Scientist: The target is a bacterial TACO1/YebC-like second and third domain-containing protein: MIKTKGNTDETFTEGRYEGFGPNGSMLIVDTLTSNVNRTAANVRAAFGKNGGNMGASGSVSYLFDNKGVIVFAGEDADAVFEQLLEADVDVDDVEAEEGTITVYTAPTDLHKAIVALRESGIEEFQVTELEMIPQSEVELSGDDLETFEKLYSVLEDDEDVQKIYTNVDGF

The starting nanobody is: QLQLVESGGGLVQAGGSMRLSCAASGSIYLFIVGWHRQAPGKQRELVAAISDKSTDYDDSVKGRFTISRDNTKNTVYLQMNSLKVEDTAVYYCARIKRPNSRVFAYWGQGTQVTVSS

The two are predicted to dock like this:
Amino acid sequence: MIKTKGNTDETFTEGRYEGFGPNGSMLIVDTLTSNVNRTAANVRAAFGKNGGNMGASGSVSYLFDNKGVIVFAGEDADAVFEQLLEADVDVDDVEAEEGTITVYTAPTDLHKAIVALRESGIEEFQVTELEMIPQSEVELSGDDLETFEKLYSVLEDDEDVQKIYTNVDGF
Amino acid sequence: QLQLVESGGGLVQAGGSMRLSCAASGSIYLFIVGWHRQAPGKQRELVAAISDKSTDYDDSVKGRFTISRDNTKNTVYLQMNSLKVEDTAVYYCARIKRPNSRVFAYWGQGTQVTVSS
Repeated sequence: MIKTKGNTDETFTEGRYEGFGPNGSMLIVDTLTSNVNRTAANVRAAFGKNGGNMGASGSVSYLFDNKGVIVFAGEDADAVFEQLLEADVDVDDVEAEEGTITVYTAPTDLHKAIVALRESGIEEFQVTELEMIPQSEVELSGDDLETFEKLYSVLEDDEDVQKIYTNVDGF
Repeated sequence: QLQLVESGGGLVQAGGSMRLSCAASGSIYLFIVGWHRQAPGKQRELVAAISDKSTDYDDSVKGRFTISRDNTKNTVYLQMNSLKVEDTAVYYCARIKRPNSRVFAYWGQGTQVTVSS
């Protein structure tokens, strides 16, 4: 349970829900709420009314990896990889694409990686987050994709939902 | 894999108008799509972006360019009016990686726009 400072006396609680959409799709839904019973009911209804099923805790997340993700402008992935290794960062991968570098780290090393990159002169980061990365992806098309888009949209529109992770390619 | 194909570029005189199209092979409904441009010797820059609820523009094109989309055709448009020579560039359509991402990950091959004086 995490209390937050705000302009009310409300207590906010983090939650995580796991479920299935059409045709092998899976979703992890992270929430922050002052009313856990309302959020649980709303998330369960979103799955049930939109072609899916909410599962038990752990039923989806074991097929995802938690990683630190850092994104910034750059070209030379090999140089970045070497810099992070010299800073003793547990780096899973560094990719370069279209003038953008993406770094994947162990979740415990996210902050250390950010510090090392700033010390090397990188001042602006597009992404600095812990993310759930699917171990494999599924591709949806036709009616299944439309159903998944609706499910995703209903979950995303819920004010208590903070993040959605999925194994659907392109999401 | 999602593919984006730009079309509509070409040669136009300053003061003229042109409409670019970006056809997507997959979902754009829940995603930010942006038009970017790269002039010779310059870095690629975001020109306009559209989501399901809003649009945003670089100051250099505000009031002259309009981004729009047709979800039934999975197509995003850039209407360019009052074109200037400095608008000359290769224009790229791109979509963010995921609905909650700010990182553009799917890129078209680009379409050349040349504005002559």

How does it sit?

Colleague: Numbering each chain sequentially, CDR1's Ser27 hydrogen-bonds to target Glu149, while Leu30, Phe31 and CDR3's Pro99 cover a patch around target Tyr152 and Phe171. CDR3's Arg95 hydrogen-bonds to the backbone of target Gly170, and Arg98 pairs with target Glu131. Every structure, gain, loss and neutral effect here is a computational estimate, not a measurement.

Scientist: What do Y29D and F31H do in CDR1?

Colleague: Tyr29 grazes target Ser153, and Phe31 rests on target Gly170 and Phe171. The variant scores far below its parent, the best design so far, and has no reliable pose. Added acid near an acidic helix or lost hydrophobic packing could be responsible.

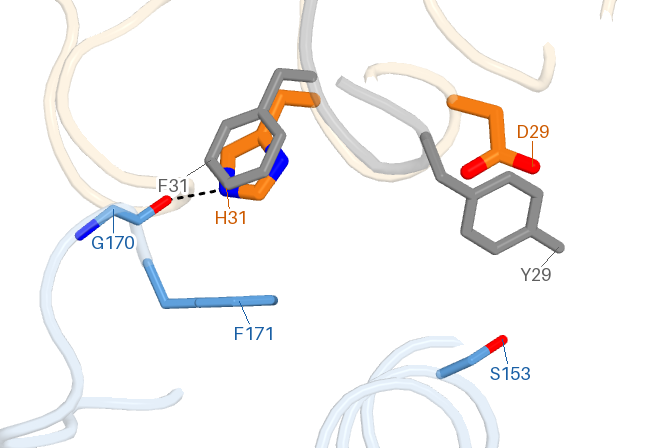
Y29D and F31H near target Ser153, Gly170 and Phe171, with old side chains gray, new ones orange and target residues blue. Throughout, dashed lines are the polar contacts of just the one model drawn; the description keeps to bonds found in a majority of the models.

Scientist: And K97F in CDR3?

Colleague: Lys97 brushes target Tyr104, Gly170 and Phe171. Computed binding goes down sharply, and placement becomes uncertain. This position may need a flexible, positive side chain.

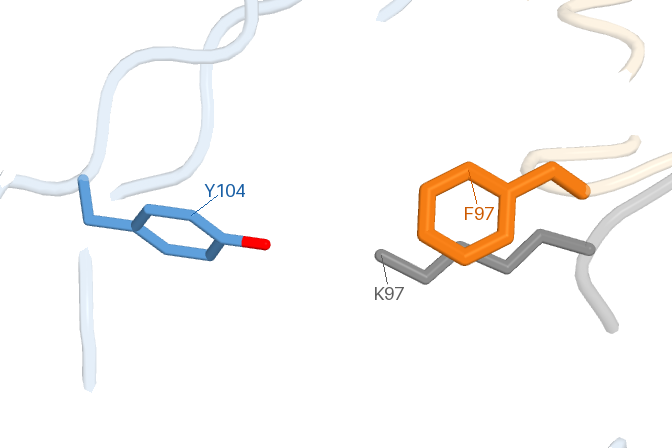
K97F overlaid on the parent's pose, near target Tyr104.

Scientist: What about Y29R with I96T?

Colleague: Tyr29 only skims target Ser153, and CDR3's Ile96 has no stable target contact. Predicted affinity is higher, making this the parent. Neither new residue holds a steady contact, but binder Asn100 gains a hydrogen bond to target Glu156, while Val103 leaves target Val71. Arginine may suit the acidic surface, though neither substitution is isolated.

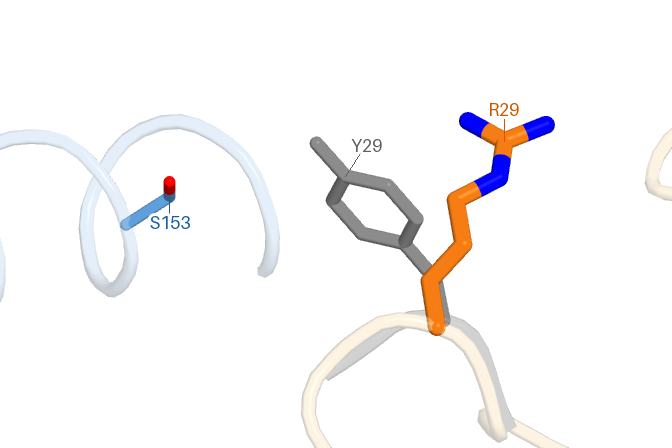
Y29R beside target Ser153.

Scientist: How do L30R and Y106D fare?

Colleague: Leu30 lies against target Glu149, Tyr152 and Phe171; CDR3's Tyr106 just reaches target Gly170. The variant is predicted to bind far more weakly. It cannot be placed reliably, perhaps because charges suit this aromatic patch poorly.

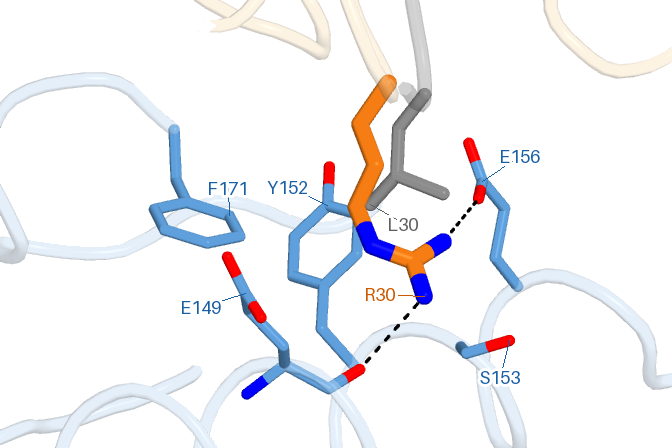
L30R among target Glu149, Tyr152 and Phe171.

Scientist: What happens with K97R and N100Y?

Colleague: Lys97 lightly touches target Gly170 and Phe171, and Asn100 hydrogen-bonds to target Glu156. Computed binding goes up, and both carry forward. Arg97 meets target Val71 and forms a salt bridge with target Glu131, while Tyr100 lies along the target helix at Tyr152, Ser153 and Glu156. Arginine's reach and tyrosine's broad ring may both contribute.

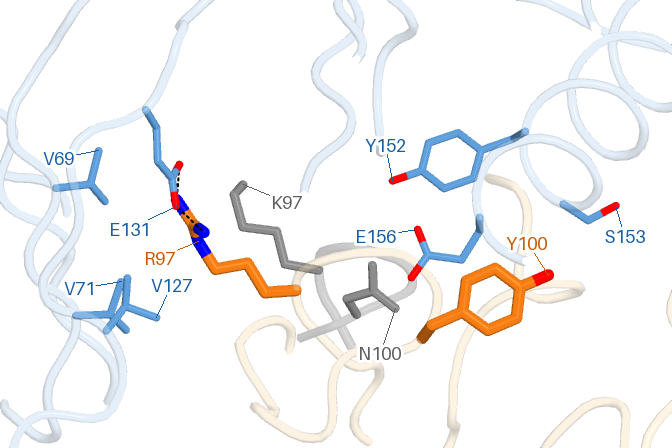
K97R and N100Y with target Val71, Glu131, Tyr152, Ser153 and Glu156.

Scientist: And R29Y with A105K?

Colleague: In this parent, Arg29 forms a salt bridge with target Glu149, and CDR3's Ala105 grazes target Glu97 and Thr100. Predicted affinity is about unchanged, so the parent stays. Tyr29 keeps the packing against target Glu149 without the charge pair, Lys105 pairs with target Glu95, and Arg97 leaves target Val71. Gains and losses may cancel.

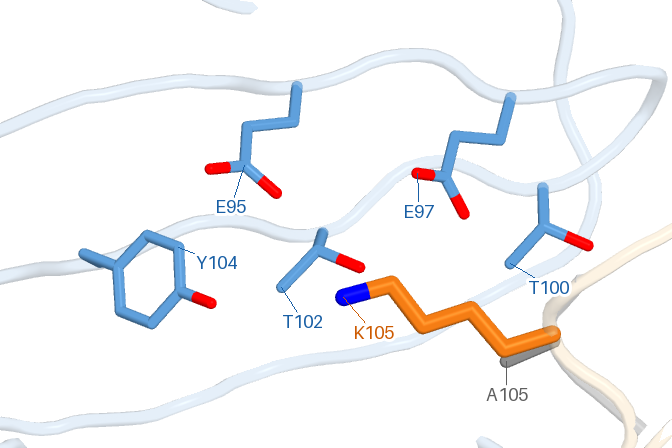
A105K near target Glu95, Glu97 and Thr100.

Scientist: What does P99F do?

Colleague: Pro99 nestles against target Tyr152 and Phe171. The variant scores far below the parent, with no dependable pose. Phenylalanine may be too bulky, or the loop may need proline's restricted backbone.

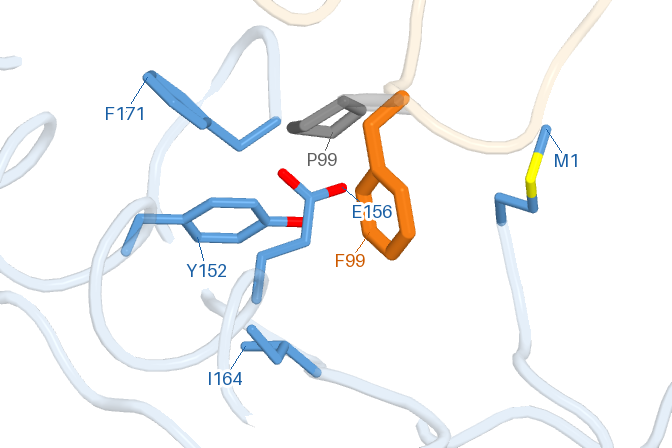
P99F beside target Tyr152 and Phe171.

Scientist: How about R97Q and V103T?

Colleague: Arg97 engages target Val71 and Glu131, while Val103 sits on the target strand at Gln126 and Val127. Predicted affinity is much lower. Gln97 merely brushes target Gly170 and Phe171, Thr103 hardly reaches target Gln126, and binder Arg98 ends up near the like-charged target Lys163. Losing the salt bridge and the nonpolar packing could both matter.

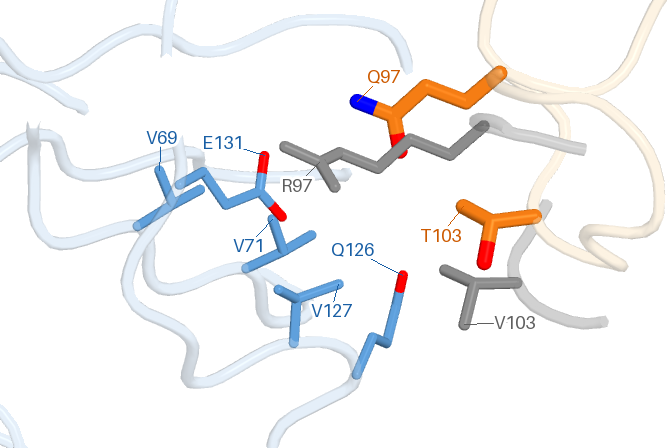
R97Q and V103T with target Val71, Gln126, Val127 and Glu131.

Scientist: And L30I?

Colleague: Leu30 currently contacts target Glu149 and Tyr152. The variant is predicted to bind more tightly and becomes the parent. Ile30 keeps those contacts and adds target Phe171. Binder Tyr100 gains a hydrogen bond to target Ser153, and Tyr106 settles against target Glu97. Branching closer to the backbone probably improves the fit while preserving hydrophobicity.

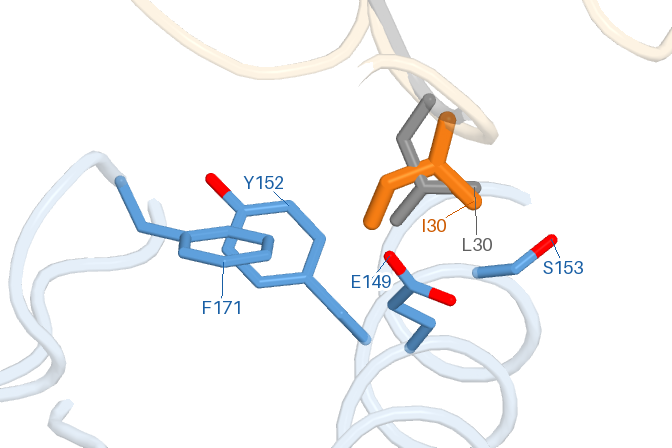
L30I among target Glu149, Tyr152 and Phe171.

Scientist: What about R97K with R98K?

Colleague: Both arginines pair with target Glu131, and Arg97 also contacts target Val71. Computed binding goes down. The lysines make only glancing contacts, and packing against target Val127 and Glu97 is lost elsewhere. Charge alone seems insufficient: arginine reaches farther, and its flat tip offers more ways to hydrogen-bond.

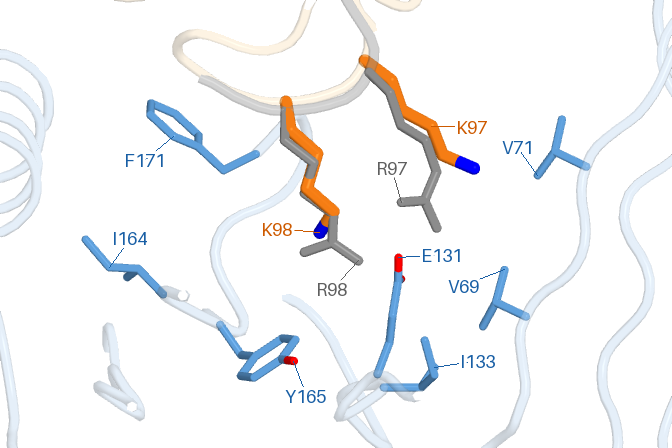
R97K and R98K near target Val71, Glu131 and Phe171.

Scientist: And R97K with R102P?

Colleague: Arg97 holds target Val71 and Glu131, whereas CDR3's Arg102 has no lasting target contact. This variant scores far below the parent. The pose shifts, Lys97 only skims target Gly170 and Phe171, and binder Tyr100 and Val103 lose packing. Proline may distort the loop, compounding the lost salt bridge.

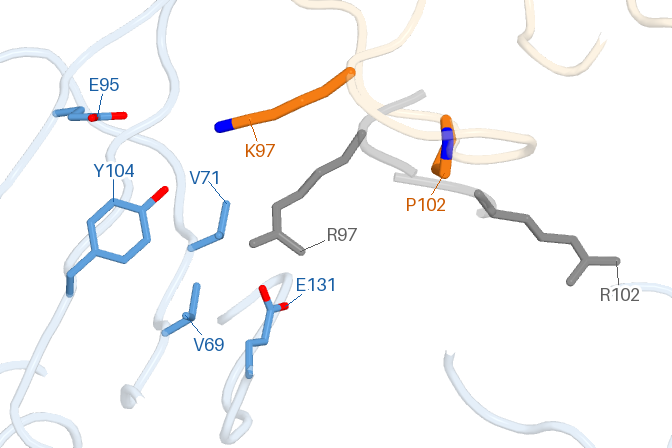
R97K and R102P with target Val71, Glu95 and Glu131.

Scientist: How does R95T fare?

Colleague: Arg95 hydrogen-bonds to the backbone of target Gly170. Predicted affinity is far lower, and no clear pose emerges. Threonine is probably too short to make that bond.

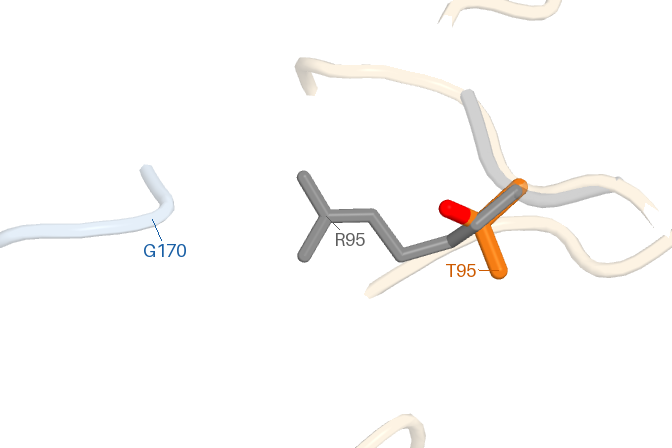
R95T overlaid on the parent's pose, near target Gly170.

Scientist: What do F31L and K53N do?

Colleague: Phe31 rests on target Phe171, and CDR2's Lys53 forms a salt bridge with target Asp157. Computed binding goes down steeply, leaving the pose uncertain. Losing either the aromatic ring or the charge could explain it.

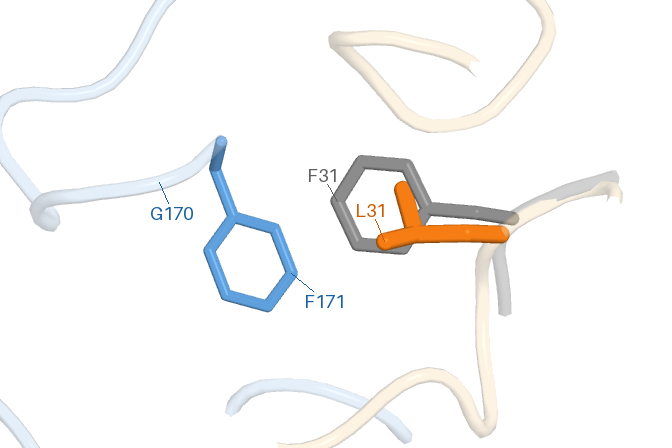
F31L overlaid on the parent's pose, beside target Gly170 and Phe171.

Scientist: What happens with R29D and I30N?

Colleague: Arg29 pairs with target Glu149, and Ile30 covers target Glu149, Tyr152 and Phe171. The variant is predicted to bind much more weakly and lacks a trustworthy pose. Aspartate may repel the glutamate, while asparagine puts a polar group on the aromatic patch.

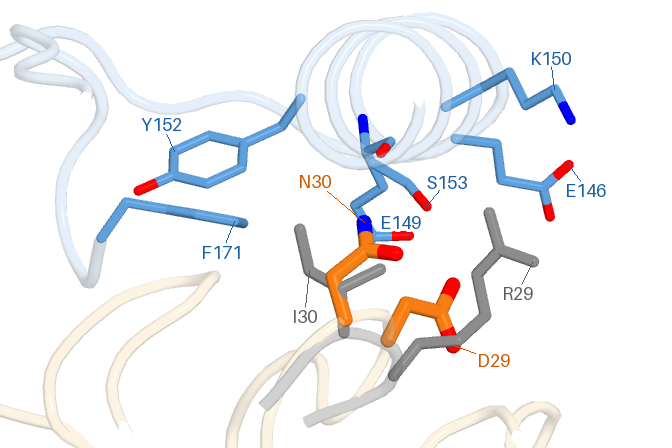
R29D and I30N overlaid on the parent's pose, near target Glu149, Tyr152 and Phe171.

Scientist: And I30R alone?

Colleague: Ile30 occupies that same patch. The variant scores far below the parent and cannot be placed with confidence. Despite nearby target Glu149, this position apparently needs a compact hydrophobic residue, consistent with the earlier variant containing L30R.

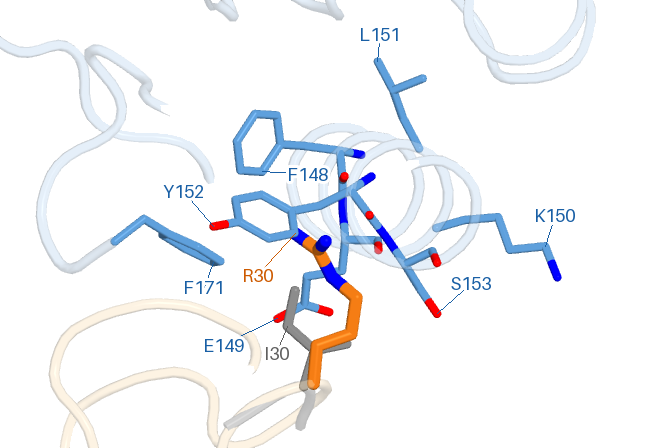
I30R overlaid on the parent's pose, among target Glu149, Tyr152 and Phe171.

Scientist: What about S27R with Y100M?

Colleague: Ser27 hydrogen-bonds to target Glu149 and touches target Phe171; Tyr100 hydrogen-bonds to target Ser153 and leans on target Glu156. Predicted affinity is much lower, with no settled pose. Arginine may crowd serine's small site, and methionine lacks tyrosine's ring and hydroxyl, but their effects cannot be separated.

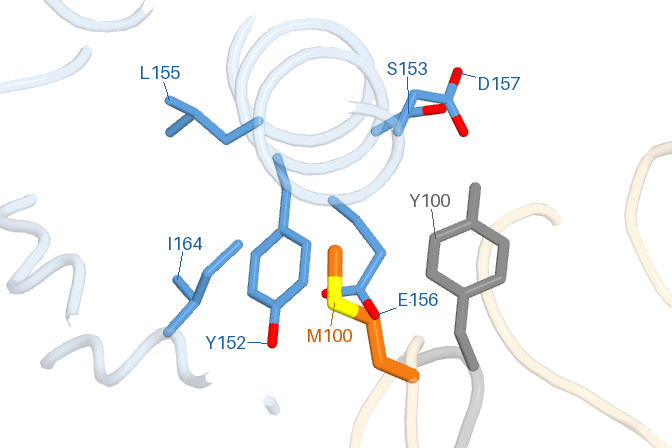
Y100M overlaid on the parent's pose, beside target Tyr152, Ser153 and Glu156.

Scientist: Which design comes out best overall?

Colleague: The one carrying Y29R, L30I, I96T, K97R and N100Y. It scores far above the start and has a confidently predicted interface: QLQLVESGGGLVQAGGSMRLSCAASGSIRIFIVGWHRQAPGKQRELVAAISDKSTDYDDSVKGRFTISRDNTKNTVYLQMNSLKVEDTAVYYCARTRRPYSRVFAYWGQGTQVTVSS

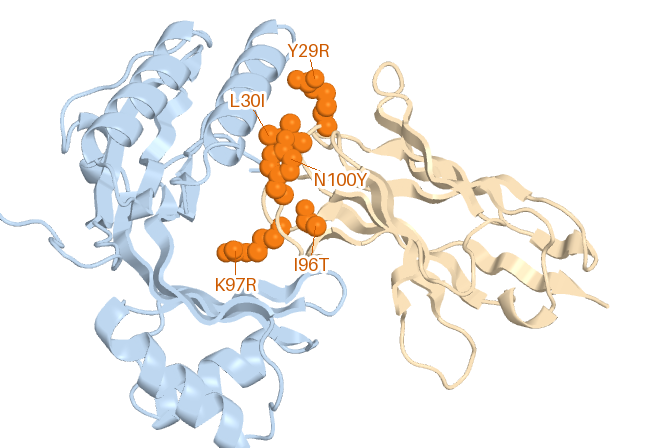
The final complex, with the target pale blue, the binder pale orange and side chains that differ from the start as orange spheres.

Scientist: So what does this target want from a binder?

Colleague: The predictions favor a snug hydrophobic center, with binder Ile30, Phe31 and Pro99 covering the patch formed by target Tyr152 and Phe171. Alongside it, Tyr100 lays a ring against the target helix, and Val103 packs against a strand.

Around that center, they favor positive side chains facing target acids: Arg29 with Glu149, Lys53 with Asp157, and Arg97 and Arg98 with Glu131, where the arginine pair outscores lysines. Position 29 seems more forgiving, since tyrosine is tolerated there alongside A105K. Small Ser27 and long Arg95 supply hydrogen bonds to target Glu149 and Gly170.

The clearest things to avoid, from single substitutions, are arginine at binder position 30, threonine at 95, and phenylalanine at 97 or 99. Aspartate at 29 or 106 and proline at 102 also look unfavorable, though each appears only alongside another substitution.